# Exploring a minibinder interface with a DUF2787 protein

The target is a DUF2787 domain-containing protein from Vibrionaceae.

Target sequence: MKRELLVHGKDLALPKSLHRHLEVVLDSFSLRADINRLSVNFRDISYYHRREGLHPVEMRFERDEDNRHIWKLVFIASFSYPDEHSPNVAPELYFNFKRGWFYQPDIQGCELARPQVIDLFTSWALAFCRQLRNQHFDDISANEIRT

Starting binder sequence: MSEEELEEGVRLFKEDPDILEVLEKVAKEEGISVEEAAEILAENHPRALFLLRLLKDGSISSSSSSIRAIRRRLKRYVRRTLREAIRARRRRRR

This is the structural model for those sequences.
């Protein structure tokens, strides 16, 4: 059964090409019928080894209550090393569609509906879609999350 | 991103003395023009321009010491992410 993607809320939309590509990504996973939450991680392995390349991205999805083939986008987060000596990546951008909230480190969070956040997300999503189409992420994996 | 949006981002980066200094240093290190460095930054790291705009319009903290700390972090972010993008692009070779 083909999986469909919905984006929570009406504040932000995905570019059409990204929306369709993410549906292809969701459909590619073998998922247990009883799971309702999923994280998909997009990684460029050289970023971890050489600190060069694409920043990792996590997307969280949850099943629609009424239509089990529908997955709703909960959040998108990108990560980066905070400085050259940090041993681990940390969140750098966080778009929560379900809560309508935007967060980044060191700055107070705000609503997704702010025009500057909409502009940021639009630019980010177009860059991400280009990277995805060009197959610059070499590790795309799903993690099922128990309720 | 439209050509107009890219050109505006590049202009804003080059107008800021702190960001321009970073662009100049990285461009020299990597053997590219400042213009190309600014384009790479704008295309690949929209967060950089977003933070620069927030700093310029005063939407971040009213404390001057907090603003300076965020500006210092922006400069480090730009230096790091620009190097990452340039080196990754070079490794892919065109």
């Amino acid at each position: 059964m083909k999986r469909e993607l919905l984006v929570h809320g009406k504040d932000l939309a995905l570019p059409k090409s990204l929306h369709r590509h993410l549906e292809v990504v969701l459909d590619s996973f073998s998922l247990r019928a009883d799971i309702n939450r999923l994280s998909v991680n997009f990684r460029d392995i050289s970023y971890y080894h050489r600190r060069e390349g694409l920043h990792p991205v996590e997307m969280r999805f949850e099943r629609d209550e009424d239509n089990r083939h529908i997955w709703k986008l909960v959040f998108i987060a990108s990560f980066s090393y905070p400085d050259e000596h940090s041993p681990n990546v940390a969140p750098e951008l966080y778009f929560n569609f379900k809560r309508g909230w935007f967060y980044q480190p060191d700055i107070q969070g705000c609503e997704l509906a702010r025009p500057q956040v909409i502009d940021l997300f639009t630019s980010w999503a177009l860059a991400f879609c280009r990277q995805l189409r060009n197959q610059h992420f070499d590790d795309i994996s799903a993690n099922e999350i128990r309720t | 991103m439209s050509e107009e949006e890219l050109e505006e981002g590049v202009r804003l980066f080059k107008e800021d003395p702190d960001i321009l200094e970073v662009l100049e240093k990285v461009a020299k290190e990597e053997g590219i023009s400042v213009e190309e460095a600014a384009e790479i930054l704008a295309e690949n790291h929209p967060r950089a321009l977003f933070l620069l705009r927030l700093l310029k319009d005063g939407s971040i903290s009213s404390s001057s010491s907090s603003i300076r700390a965020i500006r210092r972090r922006l400069k480090r972010y730009v230096r790091r992410t620009l190097r990452e993008a340039i080196r990754a692009r070079r490794r892919r070779r065109r």

All structures and outcomes described here are predictions from a model, and none has been checked by experiment.

## Binder helix 4 and the helices around it

Round 1 makes two substitutions in the binder, F50A and R87H, and predicted affinity falls sharply. In the starting design, F50 on helix 4 rests against the target's F102, Q104, Q116 and L120, while R87 on helix 5 lies against target E52. The variant has no reliable binding pose, so its contacts cannot be read. Replacing an aromatic ring with a methyl group would leave a cavity, and histidine is shorter than arginine and usually uncharged, so either change could contribute. The starting design remains the current lead.

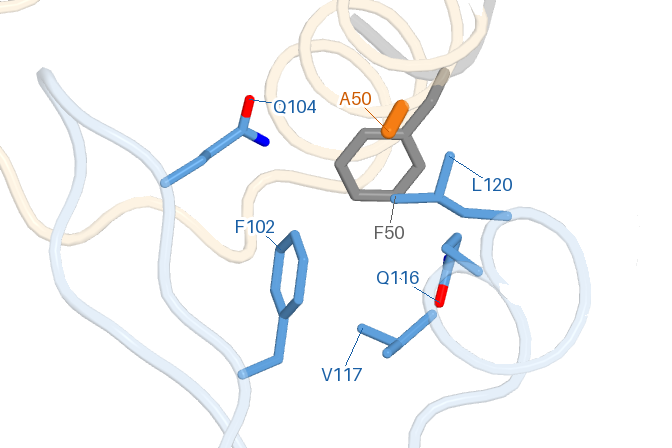
F50A beside target F102, Q104, Q116 and L120, with the old side chain in gray, the new one in orange and target residues in blue. The close-ups each come from a single predicted structure, whose polar contacts are dashed; some don't hold up in repeat predictions, and the text doesn't count them.

Round 2 introduces E7R and K75V, and the result is more likely to bind, by the model. Neither position, on binder helices 1 and 5 respectively, touches the target consistently before or after, so contacts do not explain the gain. An effect on the binder's own fold or charge distribution is possible. Both substitutions are carried forward in the current lead.

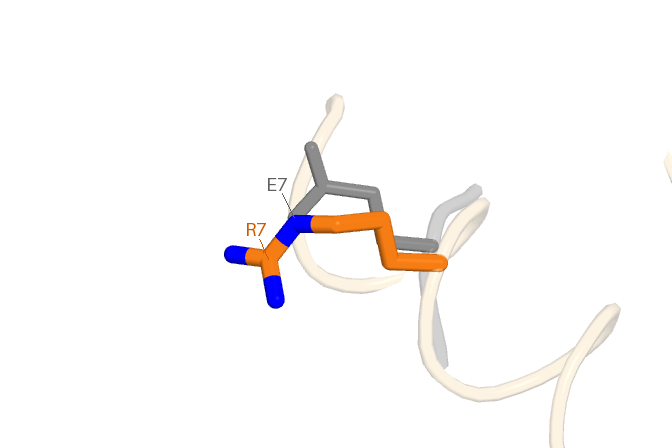
E7R, with no target residue near enough to be drawn.

Round 3 combines E43D, F50M, L51F and R73I, a set predicted to be very harmful. In the current lead, the backbone of E43 hydrogen-bonds to target R130, F50 occupies its pocket, L51 grazes target Q104 and I107, and R73 forms a salt bridge with target D106. The model cannot place the variant with confidence. Methionine lacks the flat face of phenylalanine and isoleucine cannot pair with a carboxylate, but these possible costs cannot be separated from the other changes.

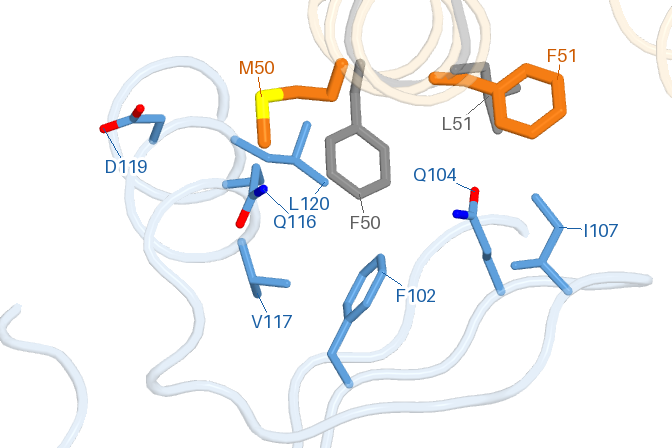
F50M and L51F laid onto the earlier design's pose, near target F102, Q104, I107, Q116 and L120.

With P46E and I70M, round 4 is expected to give a much weaker binder. P46, at the start of binder helix 4, sits against target S123, and I70 on helix 5 meets target I107. Again no dependable pose emerges. Glutamate may be too long and charged for the space proline occupies, or flexible methionine may fit less well than branched isoleucine.

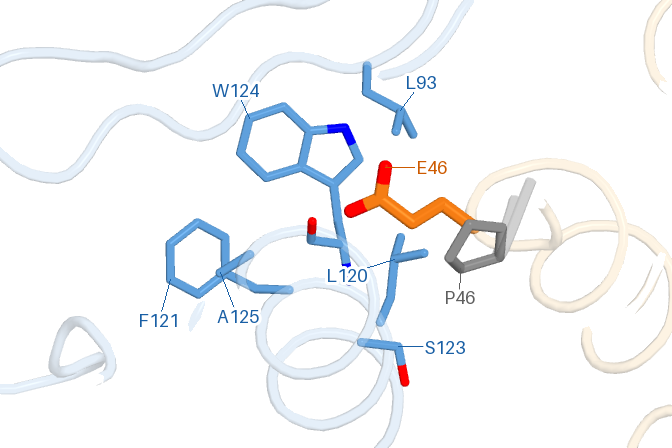
P46E laid onto the earlier design's pose, near target L120, S123 and W124.

## The edges of the interface

Round 5 makes the single substitution R91E, and predicted affinity falls. R91, near the end of binder helix 5, hydrogen-bonds to target S46, lies along target R50 and forms a salt bridge with target E52. Having two arginines so close might suggest that reversing the charge would help, yet E91 makes no lasting contact at all. The pairing with target E52 and the hydrogen bond probably outweigh the repulsion. A charged residue has to be judged against all of its neighbors.

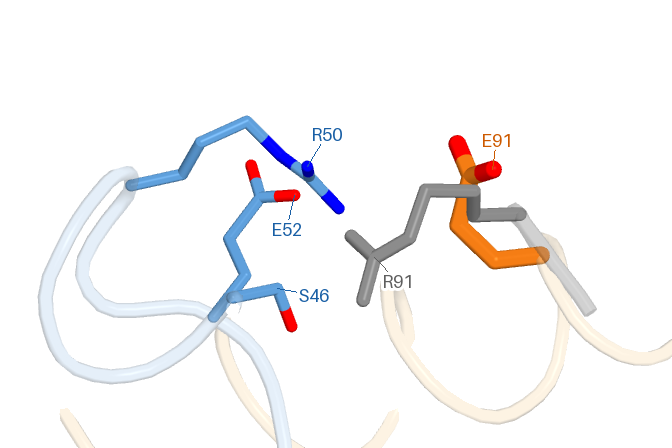
R91E near target S46, R50 and E52.

Round 6 pairs H45N with I70F, leaving the design less likely to bind, by the model. H45, in the loop before binder helix 4, touches target H55, and asparagine gives up that contact. F70 still meets target I107 as isoleucine did, but binder F50 loses its contact with target Q104. The bulkier ring at 70 may disturb nearby packing, although this round cannot distinguish that from the change in the loop.

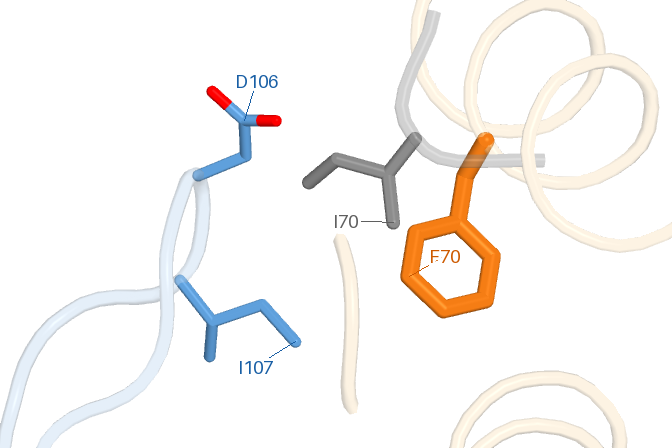
I70F beside target D106 and I107.

## The pocket lined by target F102 and L120

Round 7 brings together M1N, R47K, F50V and A88G, and predicted affinity drops steeply. R47 on binder helix 4 hydrogen-bonds to target Q104 and the backbone of target E92. Lysine rests on target E92 and L93 but makes neither bond. Of the pocket residues that F50 touches, valine reaches only target L120. N1 loses the faint contacts of methionine, and position 88 brushes target E52 and G53 either way.

New contacts appear from binder S2, E5 and N44 to target R130, S123 and L54, respectively, but evidently do not compensate. An underfilled pocket is a plausible cause of the decline, though none of these substitutions is isolated.

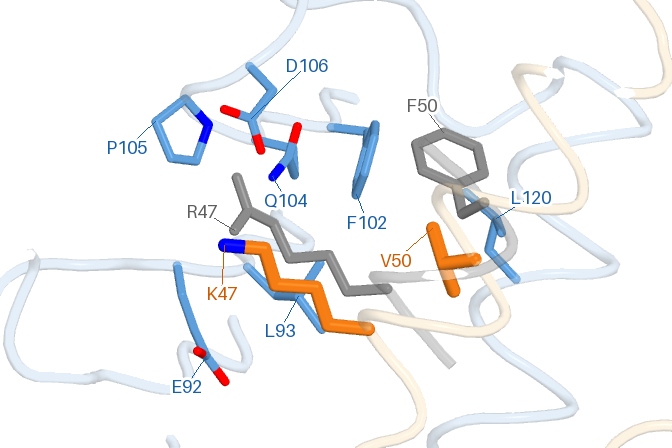
R47K and F50V near target E92, L93, F102, Q104 and L120.

In round 8, F50W alone is expected to make a stronger binder. Tryptophan keeps the packing against target F102, Q104 and L120, extends to target I107, and hydrogen-bonds to the backbone of target Q116. Its larger ring system offers more surface, along with an NH donor that phenylalanine lacks, and both probably help. Nearby, binder L54 now touches target Q116, and I70 replaces R73 in packing against target D106. The gain fits the poor showing of variants with alanine, methionine or valine at 50, though each of those carries other changes. W50 joins the current lead.

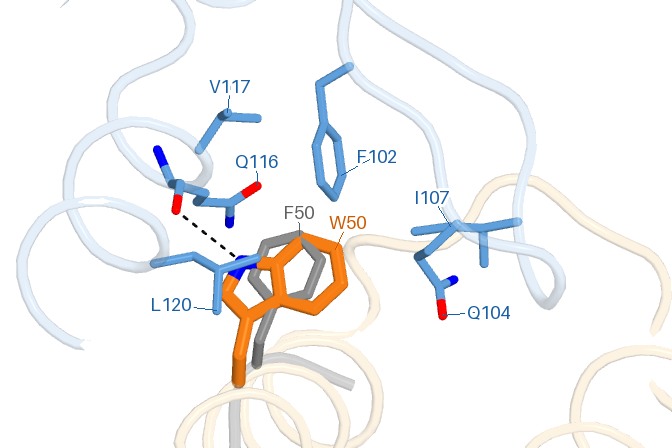
F50W among target F102, Q104, I107, Q116 and L120.

## The target loops around H55 and P82

Round 9 tests R80E, which is predicted to be severely harmful. R80 on binder helix 5 donates hydrogen bonds to the backbone of target Y81 and P82 and lies against target D83. With glutamate, the model finds no convincing pose. A carboxylate cannot donate to backbone carbonyls, and it would bring negative charge toward the target's acidic D83 and E84. Both effects probably count against it.

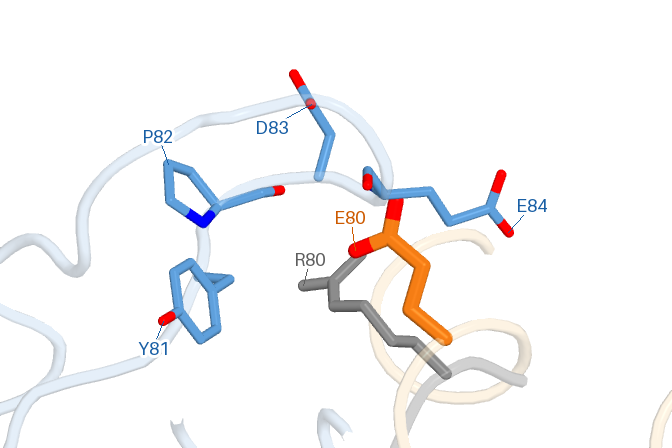
R80E laid onto the earlier design's pose, beside target Y81, P82, D83 and E84.

Round 10 tries H45N by itself, and predicted affinity is essentially unchanged. The contact with target H55 disappears as before, so it seems dispensable. This makes I70F the likelier culprit in round 6, with the caution that the binder has since acquired W50. The current lead keeps H45 after this round.

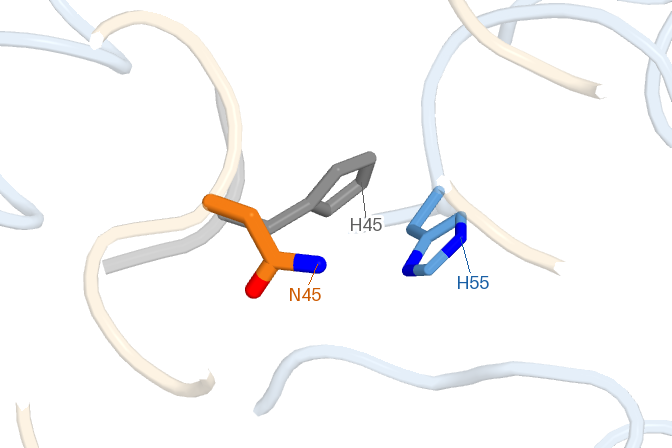
H45N next to target H55.

Round 11 applies L54F, E84M, R91Q and R92Y, and the design is far less likely to bind, by the model. On binder helix 4, position 54 trades target Q116 for I107, while W50 loses its own contact with I107. On helix 5, E84 lies against target Y47 and E52 and hydrogen-bonds to target H55, whereas methionine only rests on target E52 and G53. Q91 lets go of the target altogether. Y92 keeps arginine's contact with target H136 and adds a hydrogen bond to target N134.

Elsewhere, binder R47 switches its salt bridge from target D106 to E92. Losing the polar contacts at binder 84 and 91 is a reasonable explanation, consistent with round 5, but the rearrangement around W50 could matter too.

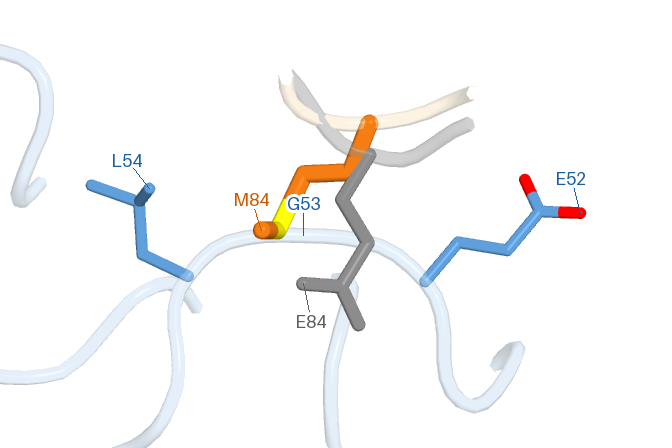
E84M near target E52, G53 and L54, with the old binder laid onto the new pose.

Round 12 combines H45N, S66E, A85L and A88G, and predicted affinity rises. The substituted residues do little directly. N45 gives up target H55, and position 66 stays out of contact. On binder helix 5, L85 just reaches target G53 and L54, while G88 only skims target E52 and G53, where alanine rested on E52.

The clearer gains are elsewhere: binder N44 hydrogen-bonds to target Q131, P46 meets target A127, and Y77 settles against target H55. The binder may be seating itself a little differently, but no single substitution can take the credit. All four enter the current lead.

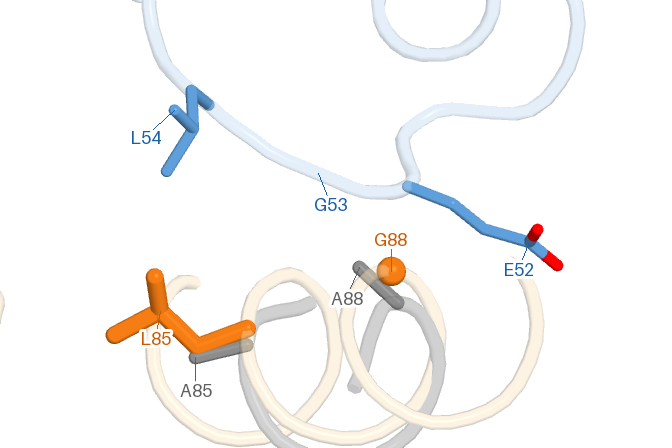
A88G and A85L beside target E52, G53 and L54.

## The target's E92 strand and the flanking loops

Round 13 makes R47L and E84D, which together are predicted to be harmless, with no clear benefit. Leucine gives up arginine's hydrogen bonds to target E92 and Q104 and its salt bridge with target D106, but it packs against target E92, L93 and Q104. Binder L51 also gains contact with target Q104, while W50 shifts its packing from Q104 to Q116. Nonpolar packing may therefore make up for the polar bonds lost at 47.

Binder D84 loses target R51 but preserves the contact with target Y47, the backbone hydrogen bond with target G53 and the hydrogen bond to target H55. A shorter acid appears able to do much the same job. The current lead is unchanged.

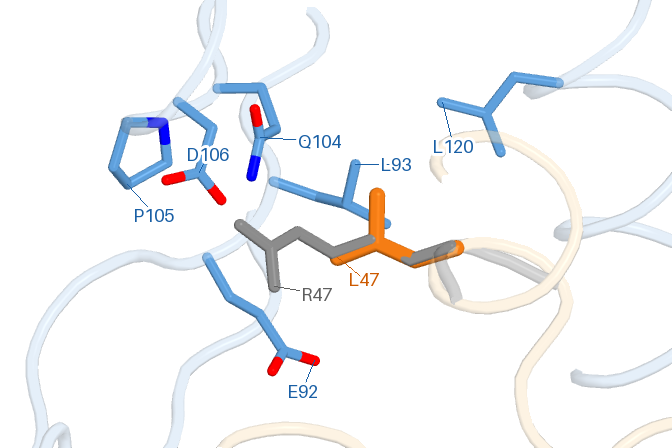
R47L near target E92, L93, Q104 and D106.

Round 14, with R47S, I60Y, R80Y and E84P, is expected to yield a far weaker binder. Serine at 47 retains only the contact with target L93. In the binder's loop, Y60 turns from target I107 to R114 and Q116, and W50 also loses I107. Y80 lies on target P82, D83 and E84 without arginine's hydrogen bonds to the loop backbone. P84 keeps its contacts with target Y47, R51 and G53 but loses the bond to target H55, and proline may also strain helix 5. With so many interactions removed together, the blame cannot be assigned.

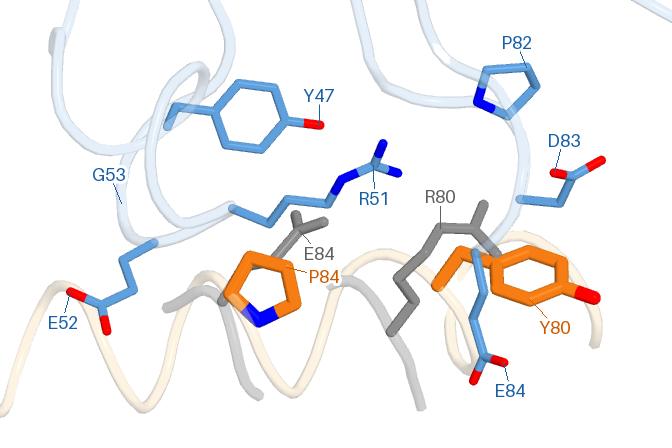
E84P and R80Y near target Y47, R51, G53, P82, D83 and E84.

Round 15 joins R47L to R87M, R91V and R92A, and predicted affinity declines. L47 packs as it does in round 13, and M87 still lies against target E52. The larger losses come at the binder's tail. In the current lead, R91 forms salt bridges with target D44 and E52 and a hydrogen bond to target S46, while R92 pairs with target D44 and hydrogen-bonds to target H136. Valine only grazes target R50 and E52, and alanine makes no persistent contact. Since L47 is tolerated in round 13, the missing arginines on helix 5 are the likelier cause.

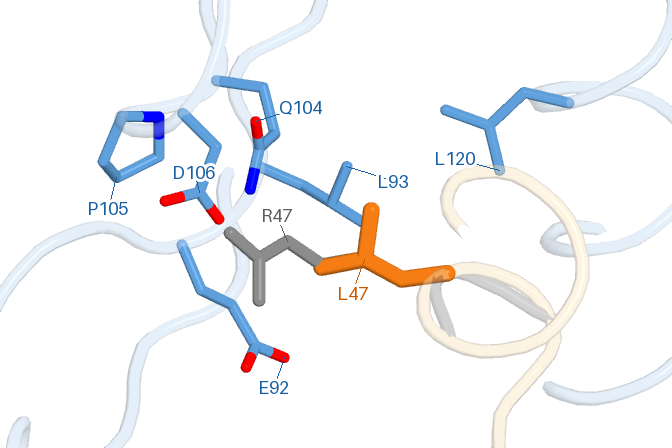
R47L beside target E92, L93, Q104 and D106.

Round 16 introduces L12I, E15S, V22A and I70F, and the model rates the variant much less likely to bind. Positions 12, 15 and 22, on binder helices 1 and 2, have no regular contact with the target, while I70 rests on target D106. No trustworthy pose is found for the variant. Phenylalanine at 70 is again present in a decline, but the other substitutions could also be unsettling the binder's fold.

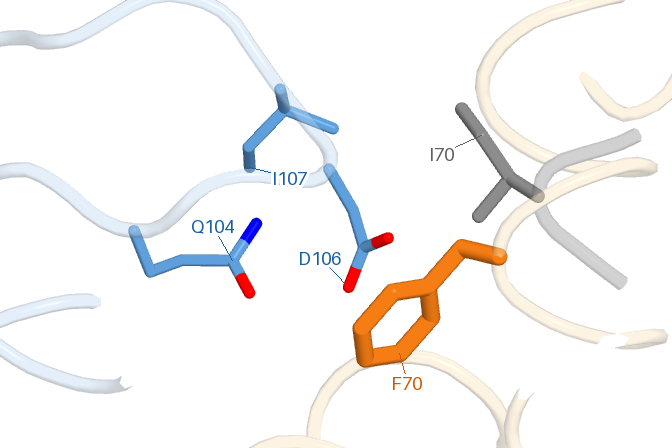
I70F laid onto the earlier design's pose, near target Q104, D106 and I107.

## The surfaces at target W124 and H55

Round 17 tests P46A, and predicted affinity holds about steady. Proline touches target S123, W124 and A127, and alanine keeps S123 and W124. A compact, uncharged residue seems sufficient here. That is compatible with glutamate fitting poorly in round 4, although I70M clouds the comparison. P46 is retained.

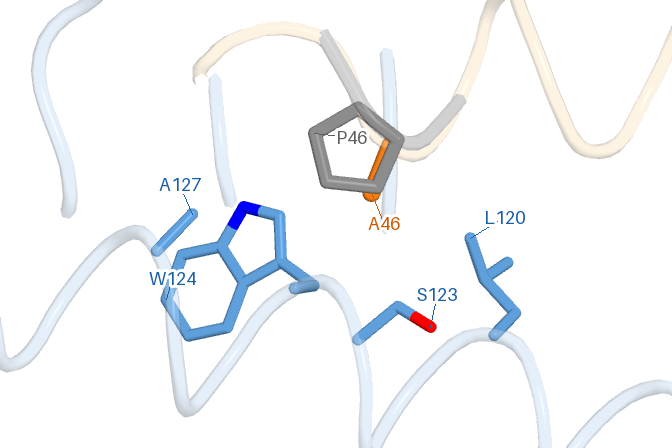
P46A near target L120, S123, W124 and A127.

In round 18, Y77F leaves the design about as likely to bind, by the model. On binder helix 5, phenylalanine keeps tyrosine's packing against target H55 and E92 but cannot hydrogen-bond to E92. Binder N44 gains a backbone hydrogen bond to target Q131, and P46 loses target W124. The hydroxyl appears to add little, perhaps because bonding to the target merely replaces bonding to water. Y77 stays.

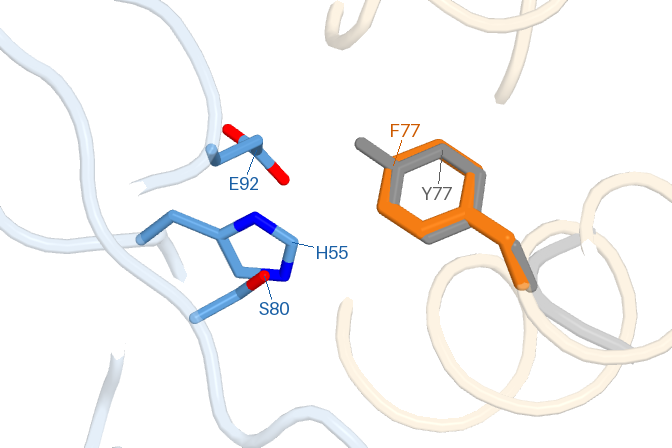
Y77F near target H55, S80 and E92.

## What this target wants from a binder

The best design overall comes from round 12 and carries E7R, H45N, F50W, S66E, K75V, A85L and A88G. It is expected to be a much stronger binder than the starting design, and the model is confident in its interface.

Final binder sequence: MSEEELREGVRLFKEDPDILEVLEKVAKEEGISVEEAAEILAENNPRALWLLRLLKDGSISSSSSEIRAIRRRLVRYVRRTLRELIRGRRRRRR

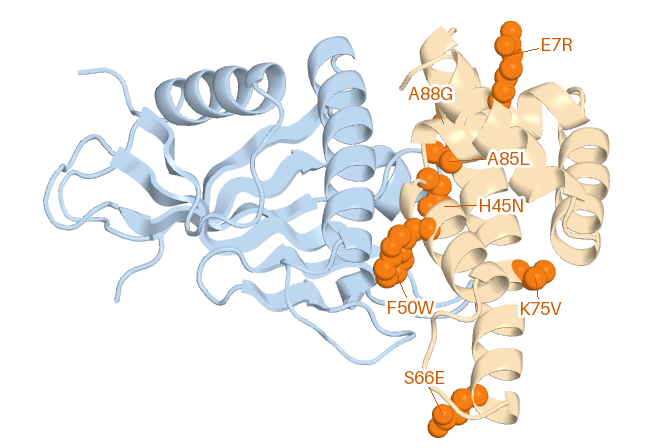
The whole final complex, with the target in pale blue, the binder in pale orange and side chains that differ from the start as orange spheres.

The predictions favor a large aromatic residue at binder position 50, with tryptophan the best of those tried, filling the pocket of target F102, Q104, I107 and L120 and bonding to the backbone of Q116. They also favor arginine at binder 80, facing the target's Y81 to D83 loop, and at binder 91, within reach of target D44 and E52. These preferences rest on single substitutions. Evidence from combined changes supports keeping an acid at binder 84 for target H55, arginine at 92 for target D44 and H136, and isoleucine at 70 beside target D106.

Other binder positions allow more freedom in the model. Position 47 accepts arginine or leucine against target E92 and L93, position 46 takes proline or alanine, position 77 takes tyrosine or phenylalanine, and histidine at 45 is unnecessary. The changes to avoid are glutamate at 80 or 91 and, less certainly, smaller side chains at 50, phenylalanine at 70 and the removal of several polar contacts from helix 5 at once.